# Reading the side chains of a minibinder for a bacterial pyrophosphokinase

A binder that lies along β-strands has two chemical demands to meet: its backbone needs hydrogen-bond partners, and its side chains must suit their greasy or charged neighbours. That is the problem posed by this site on bacterial 2-amino-4-hydroxy-6-hydroxymethyldihydropteridine pyrophosphokinase, an enzyme of folate synthesis. All structures and binding changes here are computed, and none has been checked by experiment.

Target: MGSNLGEPEVNLYRAHQALAGLDQITMGKCSPVYRTDPQDDRNQPWFANQVVQLYCAPRCTPLGLLRALLDIEKDMGRTRLRPQGPRLIDLDLLLFDGRCLQTPELILPHPRMTTRAFVLVPLRDIAPGLTFPDGRTVAVVLSGLSYTLEGRSIRQA

Starting binder: MKDKDDYIIFIKIKPKKKKGDDYSELFKFEHDPEKNEITMEFAYYDKNGKELKSKTYKYKLKKK

A model of the two together, with the target as the first chain:
Amino acid sequence: MGSNLGEPEVNLYRAHQALAGLDQITMGKCSPVYRTDPQDDRNQPWFANQVVQLYCAPRCTPLGLLRALLDIEKDMGRTRLRPQGPRLIDLDLLLFDGRCLQTPELILPHPRMTTRAFVLVPLRDIAPGLTFPDGRTVAVVLSGLSYTLEGRSIRQA
Amino acid sequence: MKDKDDYIIFIKIKPKKKKGDDYSELFKFEHDPEKNEITMEFAYYDKNGKELKSKTYKYKLKKK
């Protein structure tokens, strides 16, 4: 059973299964998975990065979804008894339709997404026509970043 | 008629690798919403980067 915590195919499955199991949620488009180099973790070669669309019933609120995502991170990031290991998975809420939200708990669009190629590249794959509140498309924002993309590998200075 | 509220989320997964361990790489991910299935294709490498095999995984996602 210990191998399930380190196997990327199992962890990707578990994440998508947890999302698909959420009440009032239907899975939409899933981007290809892209890899990036680890920042400061020499024991890891890279991260798997993906953007996913979710369709939500009107009674599904942004804060309710945020809490569900945090619960999934918690359940996946720690083994039984909640050991103090590094997080296995990060789930970030990026966008809610075309709306802006600014509350103490949640800011949408996600405040750091426009500076991260590993978010914007997969986002472009599933939402190429998306515009940010300032009117720029994903492609325009991405063109302003210094990064390389080779196949499914992203490097950003 | 899908005028539902759309959310877009970002997933980052930290693949576990220890120094000197074999590792894997994902090169294909597909989602079939009609079958509620995901398909993933992985390549597996030894510690020196030599490809050992590739394998396709297909999972049915369980509805709540």
């Amino acid at each position: 059973m210990g191998s399930n915590l380190g196997e990327p195919e199992v962890n990707l499955y578990r994440a998508h299964q947890a999302l698909a199991g959420l009440d009032q949620i239907t899975m939409g488009k899933c981007s290809p998975v892209y890899r990036t180099d680890p920042q400061d973790d020499r024991n890891q070669p890279w991260f798997a990065n993906q953007v996913v669309q979710l369709y939500c019933a009107p009674r599904c609120t942004p804060l309710g979804l945020l809490r569900a995502l945090l619960d999934i991170e918690k359940d996946m990031g720690r083994t039984r008894l909640r050991p103090q290991g590094p997080r296995l998975i990060d789930l970030d809420l990026l966008l809610f339709d075309g709306r802006c939200l600014q509350t103490p708990e949640l800011i949408l669009p996600h405040p750091r997404m426009t500076t991260r190629a590993f978010v914007l590249v997969p986002l472009r794959d599933i939402a190429p026509g998306l515009t940010f509140p300032d009117g720029r498309t994903v492609a325009v924002v991405l063109s302003g970043l210094s990064y390389t993309l080779e196949g499914r590998s992203i490097r950003q200075a | 008629m899908k005028d539902k509220d759309d959310y877009i989320i970002f997933i980052k997964i930290k693949p576990k690798k220890k120094k000197g361990d074999d590792y894997s790489e994902l090169f294909k991910f597909e989602h079939d919403p009609e079958k509620n299935e995901i398909t993933m294709e992985f390549a597996y490498y030894d510690k020196n980067g030599k490809e050992l095999k590739s394998k396709t995984y297909k999972y049915k996602l369980k509805k709540k």

The 64-residue binder has four strands, the first modelled between the target strands carrying V52 and D92. Each mutant is made from, and compared with, the working design, the best so far. Mutations are always in the binder, and target residues are marked as such.

## F10G and L61Y

Problem: F10, in strand 1, packs against target N49, D92, L94, F118 and V119. Loop residue L61 lies on target Y13, H16, Q17 and A20. What follows from removing one ring and adding another?

Solution: Predicted binding is unchanged, so the working design stays. G10 keeps only its backbone hydrogen bond to target D92, and Y61 touches only target A20. New contacts elsewhere, including binder H31 to target H16, may offset the losses.

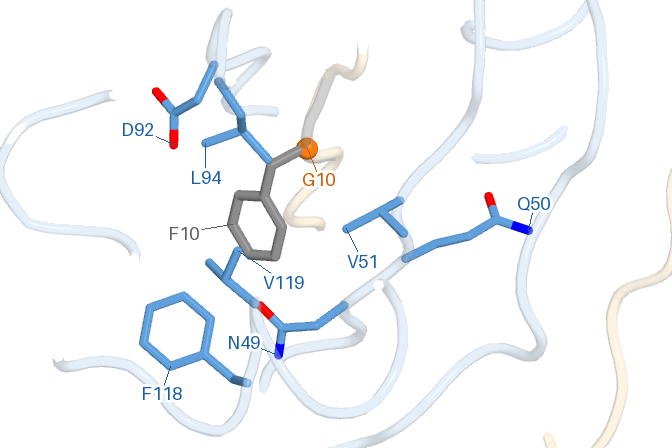
F10G, old side chain gray and new orange, with target N49, D92, L94, F118 and V119 in blue. Throughout, dashed lines are the polar contacts of just the one model drawn; the text counts only contacts that most of the models share.

## D6K, I9V and H31M

Problem: In strand 1, D6 bonds to target Q53 and D97, while I9 nestles among target L19, V52, L54, L69 and L93. In strand 2, H31 meets target M27, G28 and C30. How does the triple mutant fare?

Solution: It ranks about level and is set aside. The pose shifts: V9 now pairs with target L54 and Y7 with target C56, suggesting a two-residue slide. K6 retains target Y55, and M31 target C30. Backbone pairing can apparently re-form in another register.

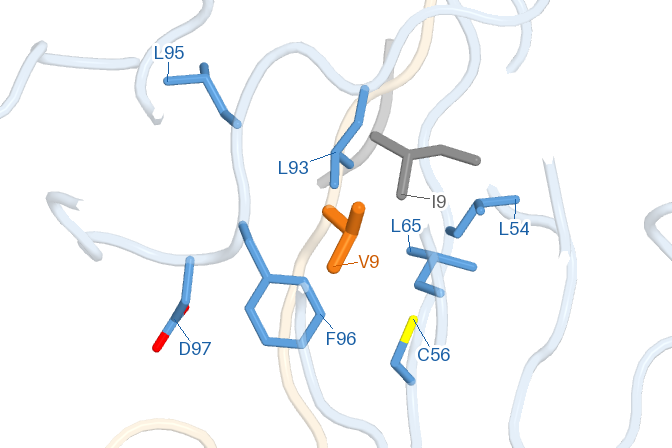
I9V near target L54, C56 and F96, with the old binder laid onto the new pose.

## I9F

Problem: I9 pairs with target V52 and sits among leucines. What does an aromatic ring do here?

Solution: Predicted binding holds steady, and I9 stays. F9 only grazes target Q50, V51, L91, D92 and L94, while binder F10 gains target Q50. The contacts do not explain why losing the snug fit costs nothing.

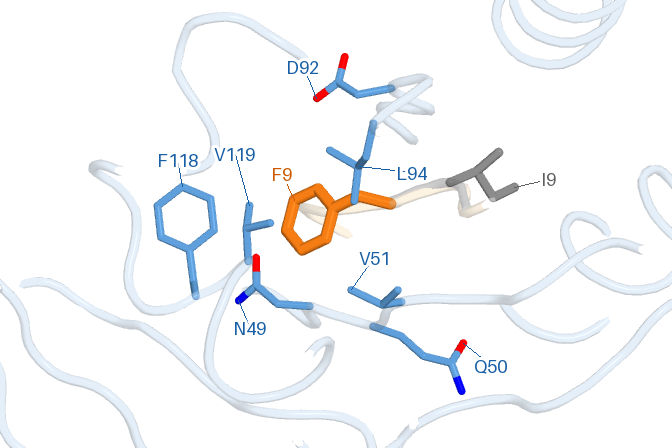
I9F with target Q50, V51, D92 and L94.

## I13T and F42A

Problem: I13 ends strand 1, against target N11, L12 and I89. F42, in strand 3, covers target P8 and E9. What happens when both shrink?

Solution: Predicted binding is improved, and this becomes the working design. T13 packs on target P8, L12 and A48, keeping its backbone bond to the last. A42 barely reaches target E9, but binder S24 now hydrogen-bonds to target E7 and E9. Less bulk may let polar partners approach these acids, though neither mutation is isolated.

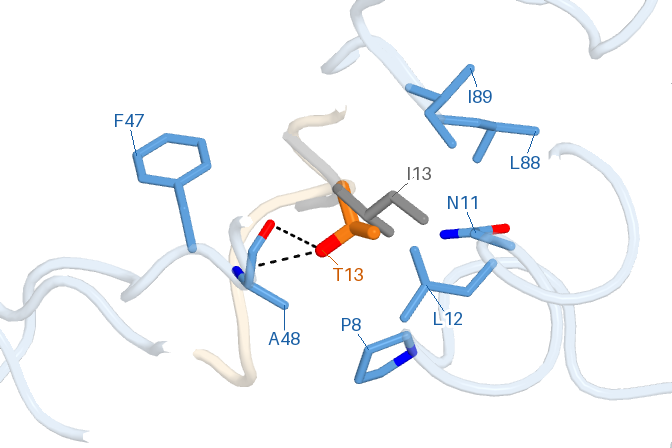
I13T with target P8, N11, L12, A48 and I89.

## L26V

Problem: L26, in strand 2, touches target E9 and V33. How does a shorter, branched side chain compare?

Solution: The mutant ranks higher and is carried forward. V26 keeps the same partners, and binder F10 regains packing on target D92. The contacts say little, but valine's preference for β-strands may help.

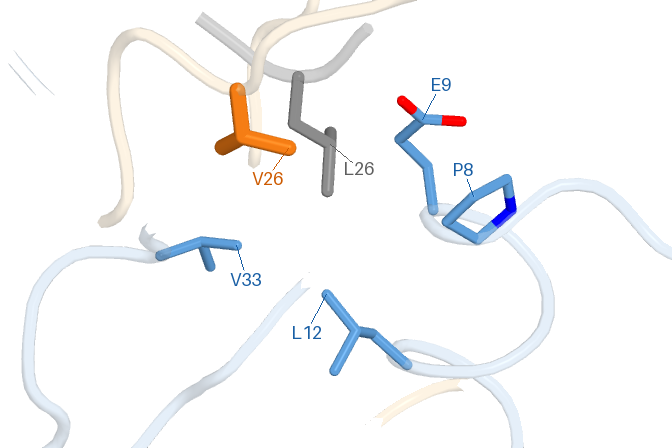
L26V with target P8, E9, L12 and V33.

## I9D

Problem: I9 faces target L19, V52, L54, L69 and L93. What is the effect of an acid here?

Solution: Predicted binding is reduced, so I9 remains. D9 only brushes the target strands, and binder D5 loses its backbone bond to target C56. Phenylalanine also loses these contacts without penalty, so the likelier cost is charge in hydrophobic surroundings.

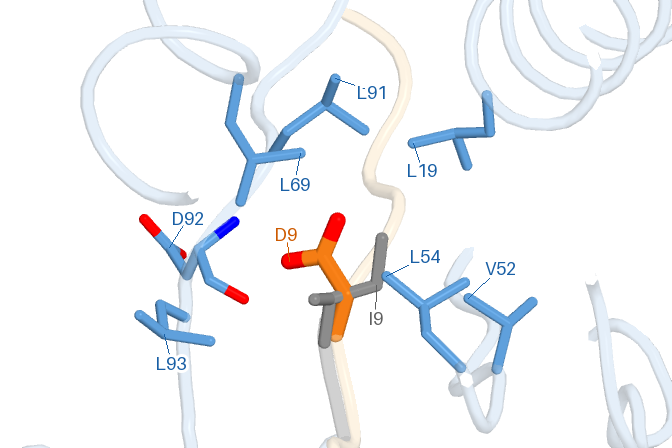
I9D with target L19, V52, L54, L69 and L93.

## Y7M and K16D

Problem: Y7, in strand 1, packs on target C56, P62, L65, L93 and F96. Loop residue K16 forms a salt bridge with target E7. How do a flexible chain and a reversed charge perform?

Solution: The ranking is essentially unchanged, and neither mutation is kept. M7 still reaches target C56, L65 and F96, while D16 trades the salt bridge for a backbone bond to target G6. Methionine plausibly supplies enough hydrophobic surface to replace the ring.

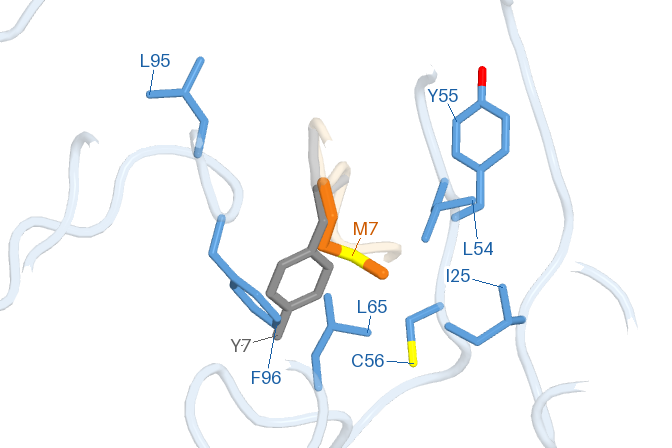
Y7M with target L54, Y55, C56, L65 and F96.

## D3W and K14L

Problem: These loop residues make only glancing contact, D3 with target P58 and K14 with target F47 and L88. What comes of making both hydrophobic?

Solution: The pair is computed to be strongly unfavorable and is dropped. No reliable pose emerges, so there are no new contacts to read, and neither mutation can be singled out.

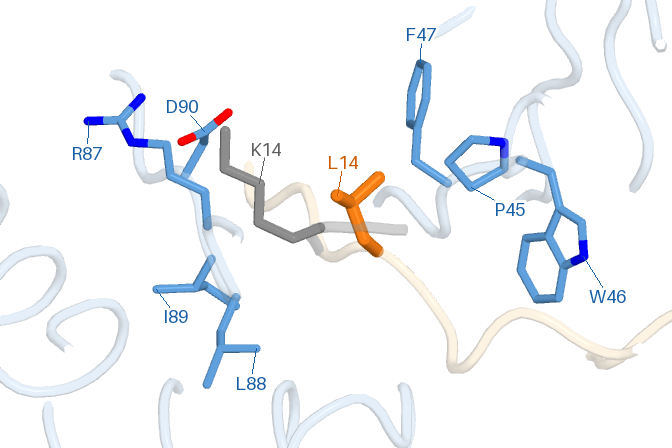
K14L with target F47, R87, L88 and D90.

## I38S and Y59V

Problem: I38, in strand 3, rests on target H16, and Y59, in strand 4, on target Y13. What do smaller residues do against this helix?

Solution: The mutant ranks lower and is discarded. V59 touches target Y13, H16 and Q17, but S38 has no lasting contact, and binder K60 loses its backbone bond to target Q17. Thinner hydrophobic cover on the helix is a possible cause.

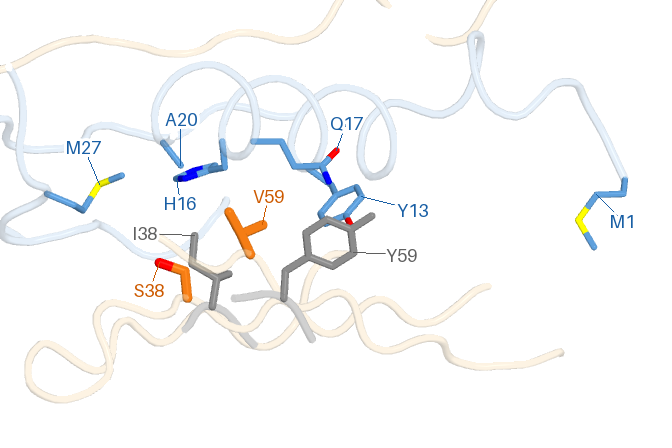
Y59V and I38S with target Y13, H16, Q17 and A20.

## D3E and S24K

Problem: D3 skims target P58, and S24, in strand 2, hydrogen-bonds to target E9. How do a longer acid and a lysine fare?

Solution: Predicted binding is sharply reduced, and the working design stands. E3 remains peripheral. K24 forms a salt bridge with target E9, but binder Y44 loses its hydrogen bond to that acid. Lysine may disturb the local polar network, although D3E could contribute.

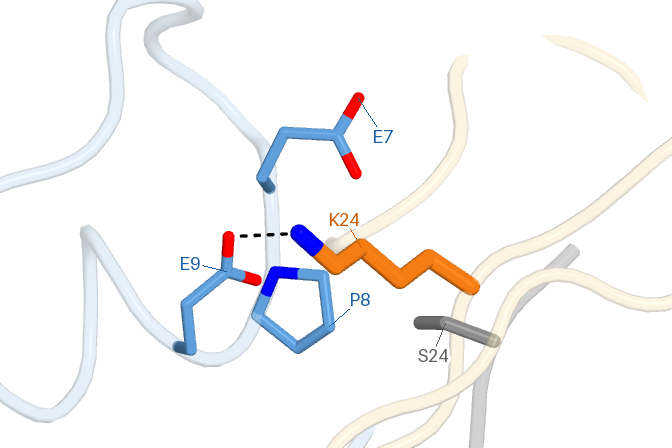
S24K with target E7, P8 and E9.

## I8L

Problem: I8, in strand 1, pairs with target L94 and L95 and packs on target L95 and L123. What does its isomer do?

Solution: The swap is computed to be unfavorable, so I8 stays. L8 keeps the backbone bonds but exchanges target L123 for the polar Q53. Isoleucine's branching probably suits both the strand and this hydrophobic patch better.

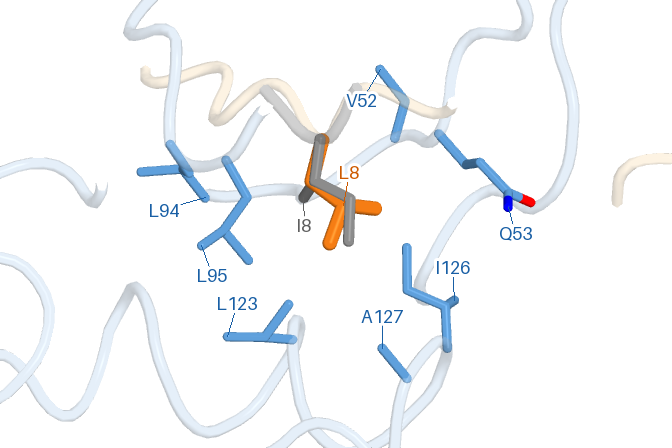
I8L with target Q53, L94, L95 and L123.

## K55L and K58A

Problem: Neither strand 4 lysine has a persistent target contact. What follows when both become nonpolar?

Solution: The mutant ranks far lower and is not kept. It has no dependable pose. The binder's own fold or charge balance may be affected, but contacts cannot settle this.

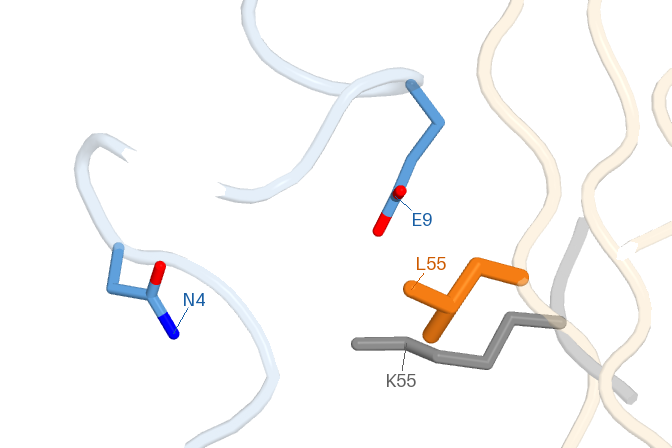
K55L with target N4 and E9.

## K4I

Problem: K4, in the loop before strand 1, lies against target Y55 and C56. How does isoleucine compare?

Solution: Predicted binding is reduced, and K4 is retained. I4 touches only target Y55, perhaps because it lacks lysine's reach.

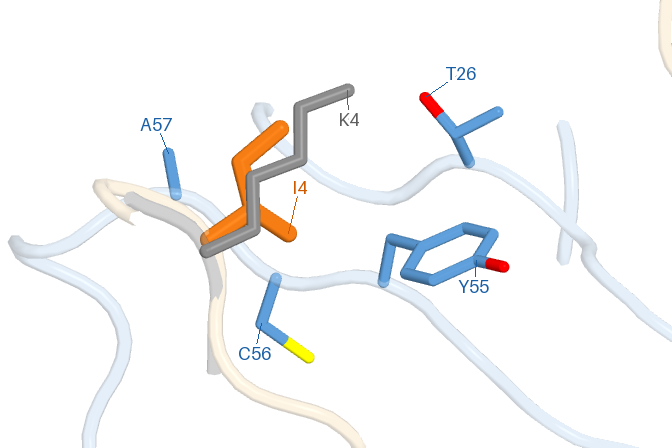
K4I with target T26, Y55, C56 and A57.

## Y7R, K12V and S24N

Problem: Y7 sits by target P62, L65 and F96. K12, also in strand 1, meets target F47 and D90, and S24 bonds to target E9. What do these mutations do together?

Solution: They are computed to be highly unfavorable and are dropped. The strand slides, pairing R7 with target C56, near the like-charged target R99, and V12 with target D92. N24 still bonds to target E9. An earlier slide is tolerated, so arginine's mismatch with the hydrophobic patch is a suspect, though not an isolated one.

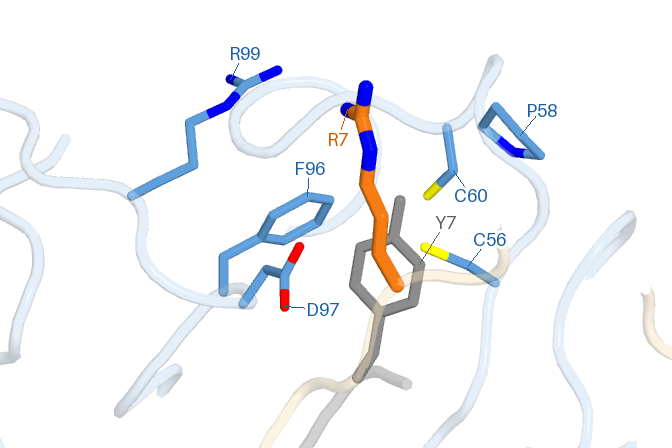
Y7R near target C56, P58, F96 and R99, with the old binder laid onto the new pose.

## D6K

Problem: D6 hydrogen-bonds to target Q53 and lies near the like-charged target D97. What does charge reversal do on its own?

Solution: Predicted binding is unchanged, and D6 stays. K6 keeps the backbone bond to target D97 and packs on target Q53 and Y55. Relief of repulsion may balance the lost hydrogen bond.

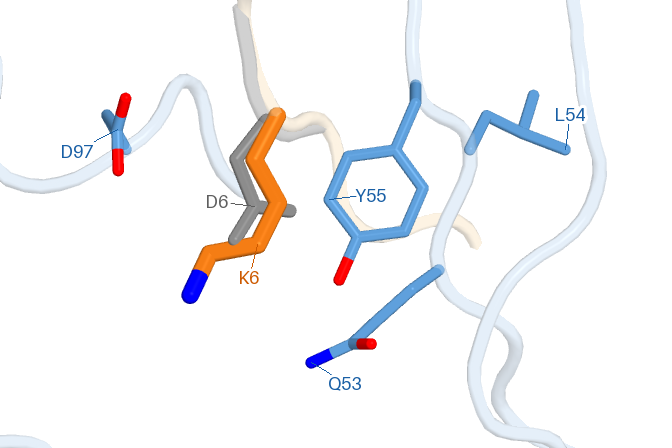
D6K with target Q53, Y55 and D97.

## K58E

Problem: K58, in strand 4, makes no sustained contact with the target. What happens when its charge flips?

Solution: The mutant ranks lower, so K58 remains. E58 is equally detached, but binder K60 and K63 lose hydrogen bonds to target Q17 and A20. The effect seems indirect, perhaps through the positioning of the binder's tail.

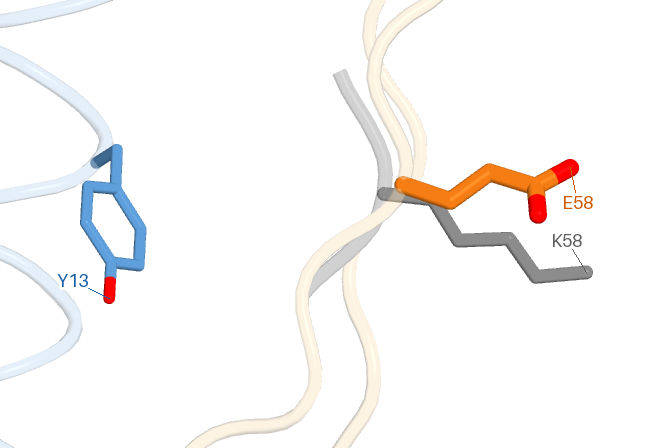
K58E with target Y13.

## Y7L and I8L

Problem: Y7 reaches target P62 and L93, among others, and I8 reaches target L123. How do adjacent leucines fare?

Solution: Predicted binding is reduced, and both are set aside. L7 keeps target C56, L65 and F96 but loses P62 and L93, while L8 again misses target L123. I8L alone is unfavorable and could account for the result.

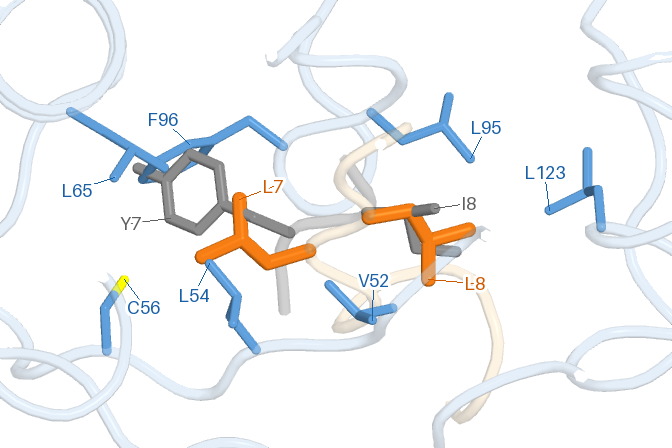
Y7L and I8L with target L54, L65, L95, F96 and L123.

## D5I, K12E and K14E

Problem: D5, in strand 1, pairs with target C56 near target D97. K12 touches target F47 and D90, and K14 grazes target F47 and L88. What does this redistribution of charge do?

Solution: The ranking is about the same, leaving the working design in place. I5 packs on target P58, F96 and D97. E12 hydrogen-bonds to target N49 but sits near the acidic target D90, and E14 rests on target F47. Gains and repulsion may cancel.

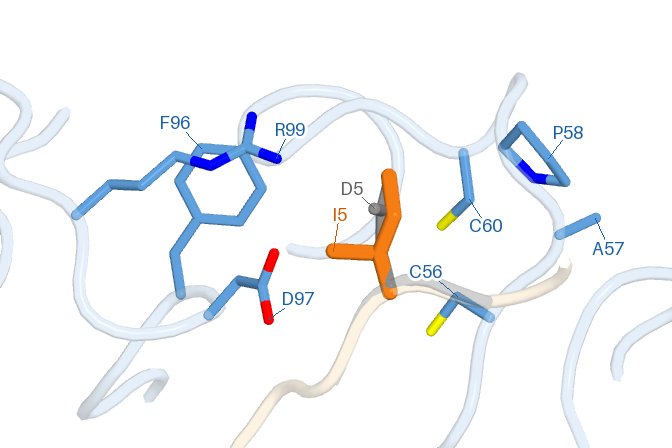
D5I with target C56, P58, F96 and D97.

## K17G, K28G and K53G

Problem: Loop residue K17 barely meets target P45, while K28 in strand 2 and K53 in strand 4 have no regular target partner. What do glycines do here?

Solution: Predicted binding is improved, and the mutations are adopted. G28 and G53 stay clear of the target. The backbones of G17 and binder K18 bond to target N4, and binder K19 forms a salt bridge with target D37. Glycine may let this loop settle against the target, but the credit cannot be divided.

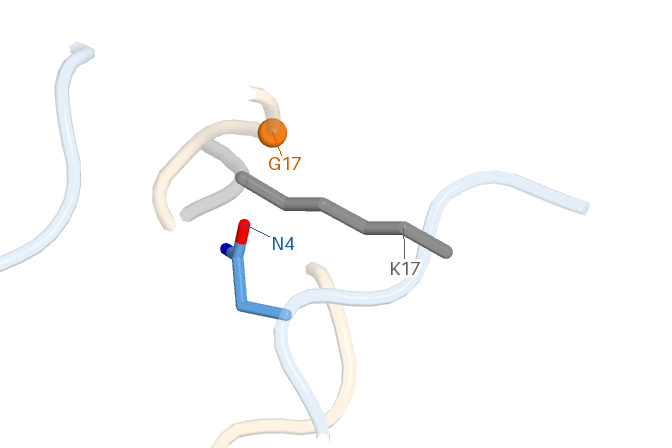
K17G with target N4.

## The final design

The last mutant is the best overall, carrying I13T, K17G, L26V, K28G, F42A and K53G. It ranks far higher than the start, with a confidently predicted interface.

Final binder: MKDKDDYIIFIKTKPKGKKGDDYSEVFGFEHDPEKNEITMEAAYYDKNGKELGSKTYKYKLKKK

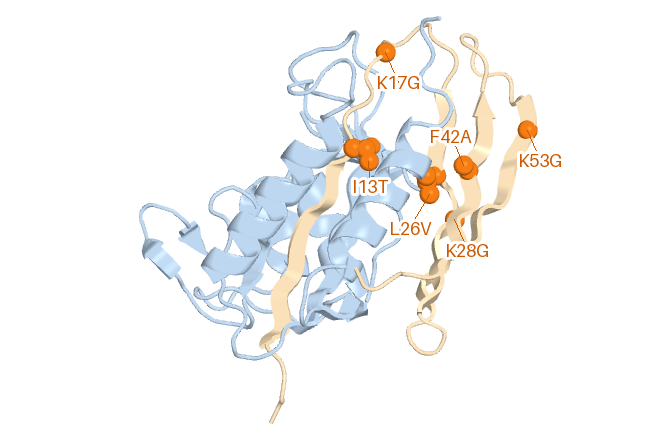
The final complex, target pale blue and binder pale orange, with side chains that differ from the start as orange spheres.

## What this target wants

The predictions favor a strand, binder positions 5 to 13, that pairs with target backbone on both sides. Its central side chains are hydrophobic: tyrosine or perhaps methionine at 7, isoleucine at 8 to reach target L123, and a nonpolar residue at 9. F10 and I11 add packing, although the F10 ring can be lost alongside L61Y. Position 6 accepts either charge.

Around target P8 and E9, the models favor compact residues: T13 and A42 together, V26, and a hydrogen-bonding S24. They also favor keeping I38 and Y59 against the target helix, and glycine at 17, tested only with glycines at 28 and 53.

The predictions argue against an acid at 9, leucine at 8, isoleucine at 4 and glutamate at 58. Mutants containing R7, K24, the W3 and L14 pair, or the L55 and A58 pair fare worst, though blame within each is uncertain. A new salt bridge does not guarantee better predicted binding, and a residue that touches nothing is not necessarily free to change.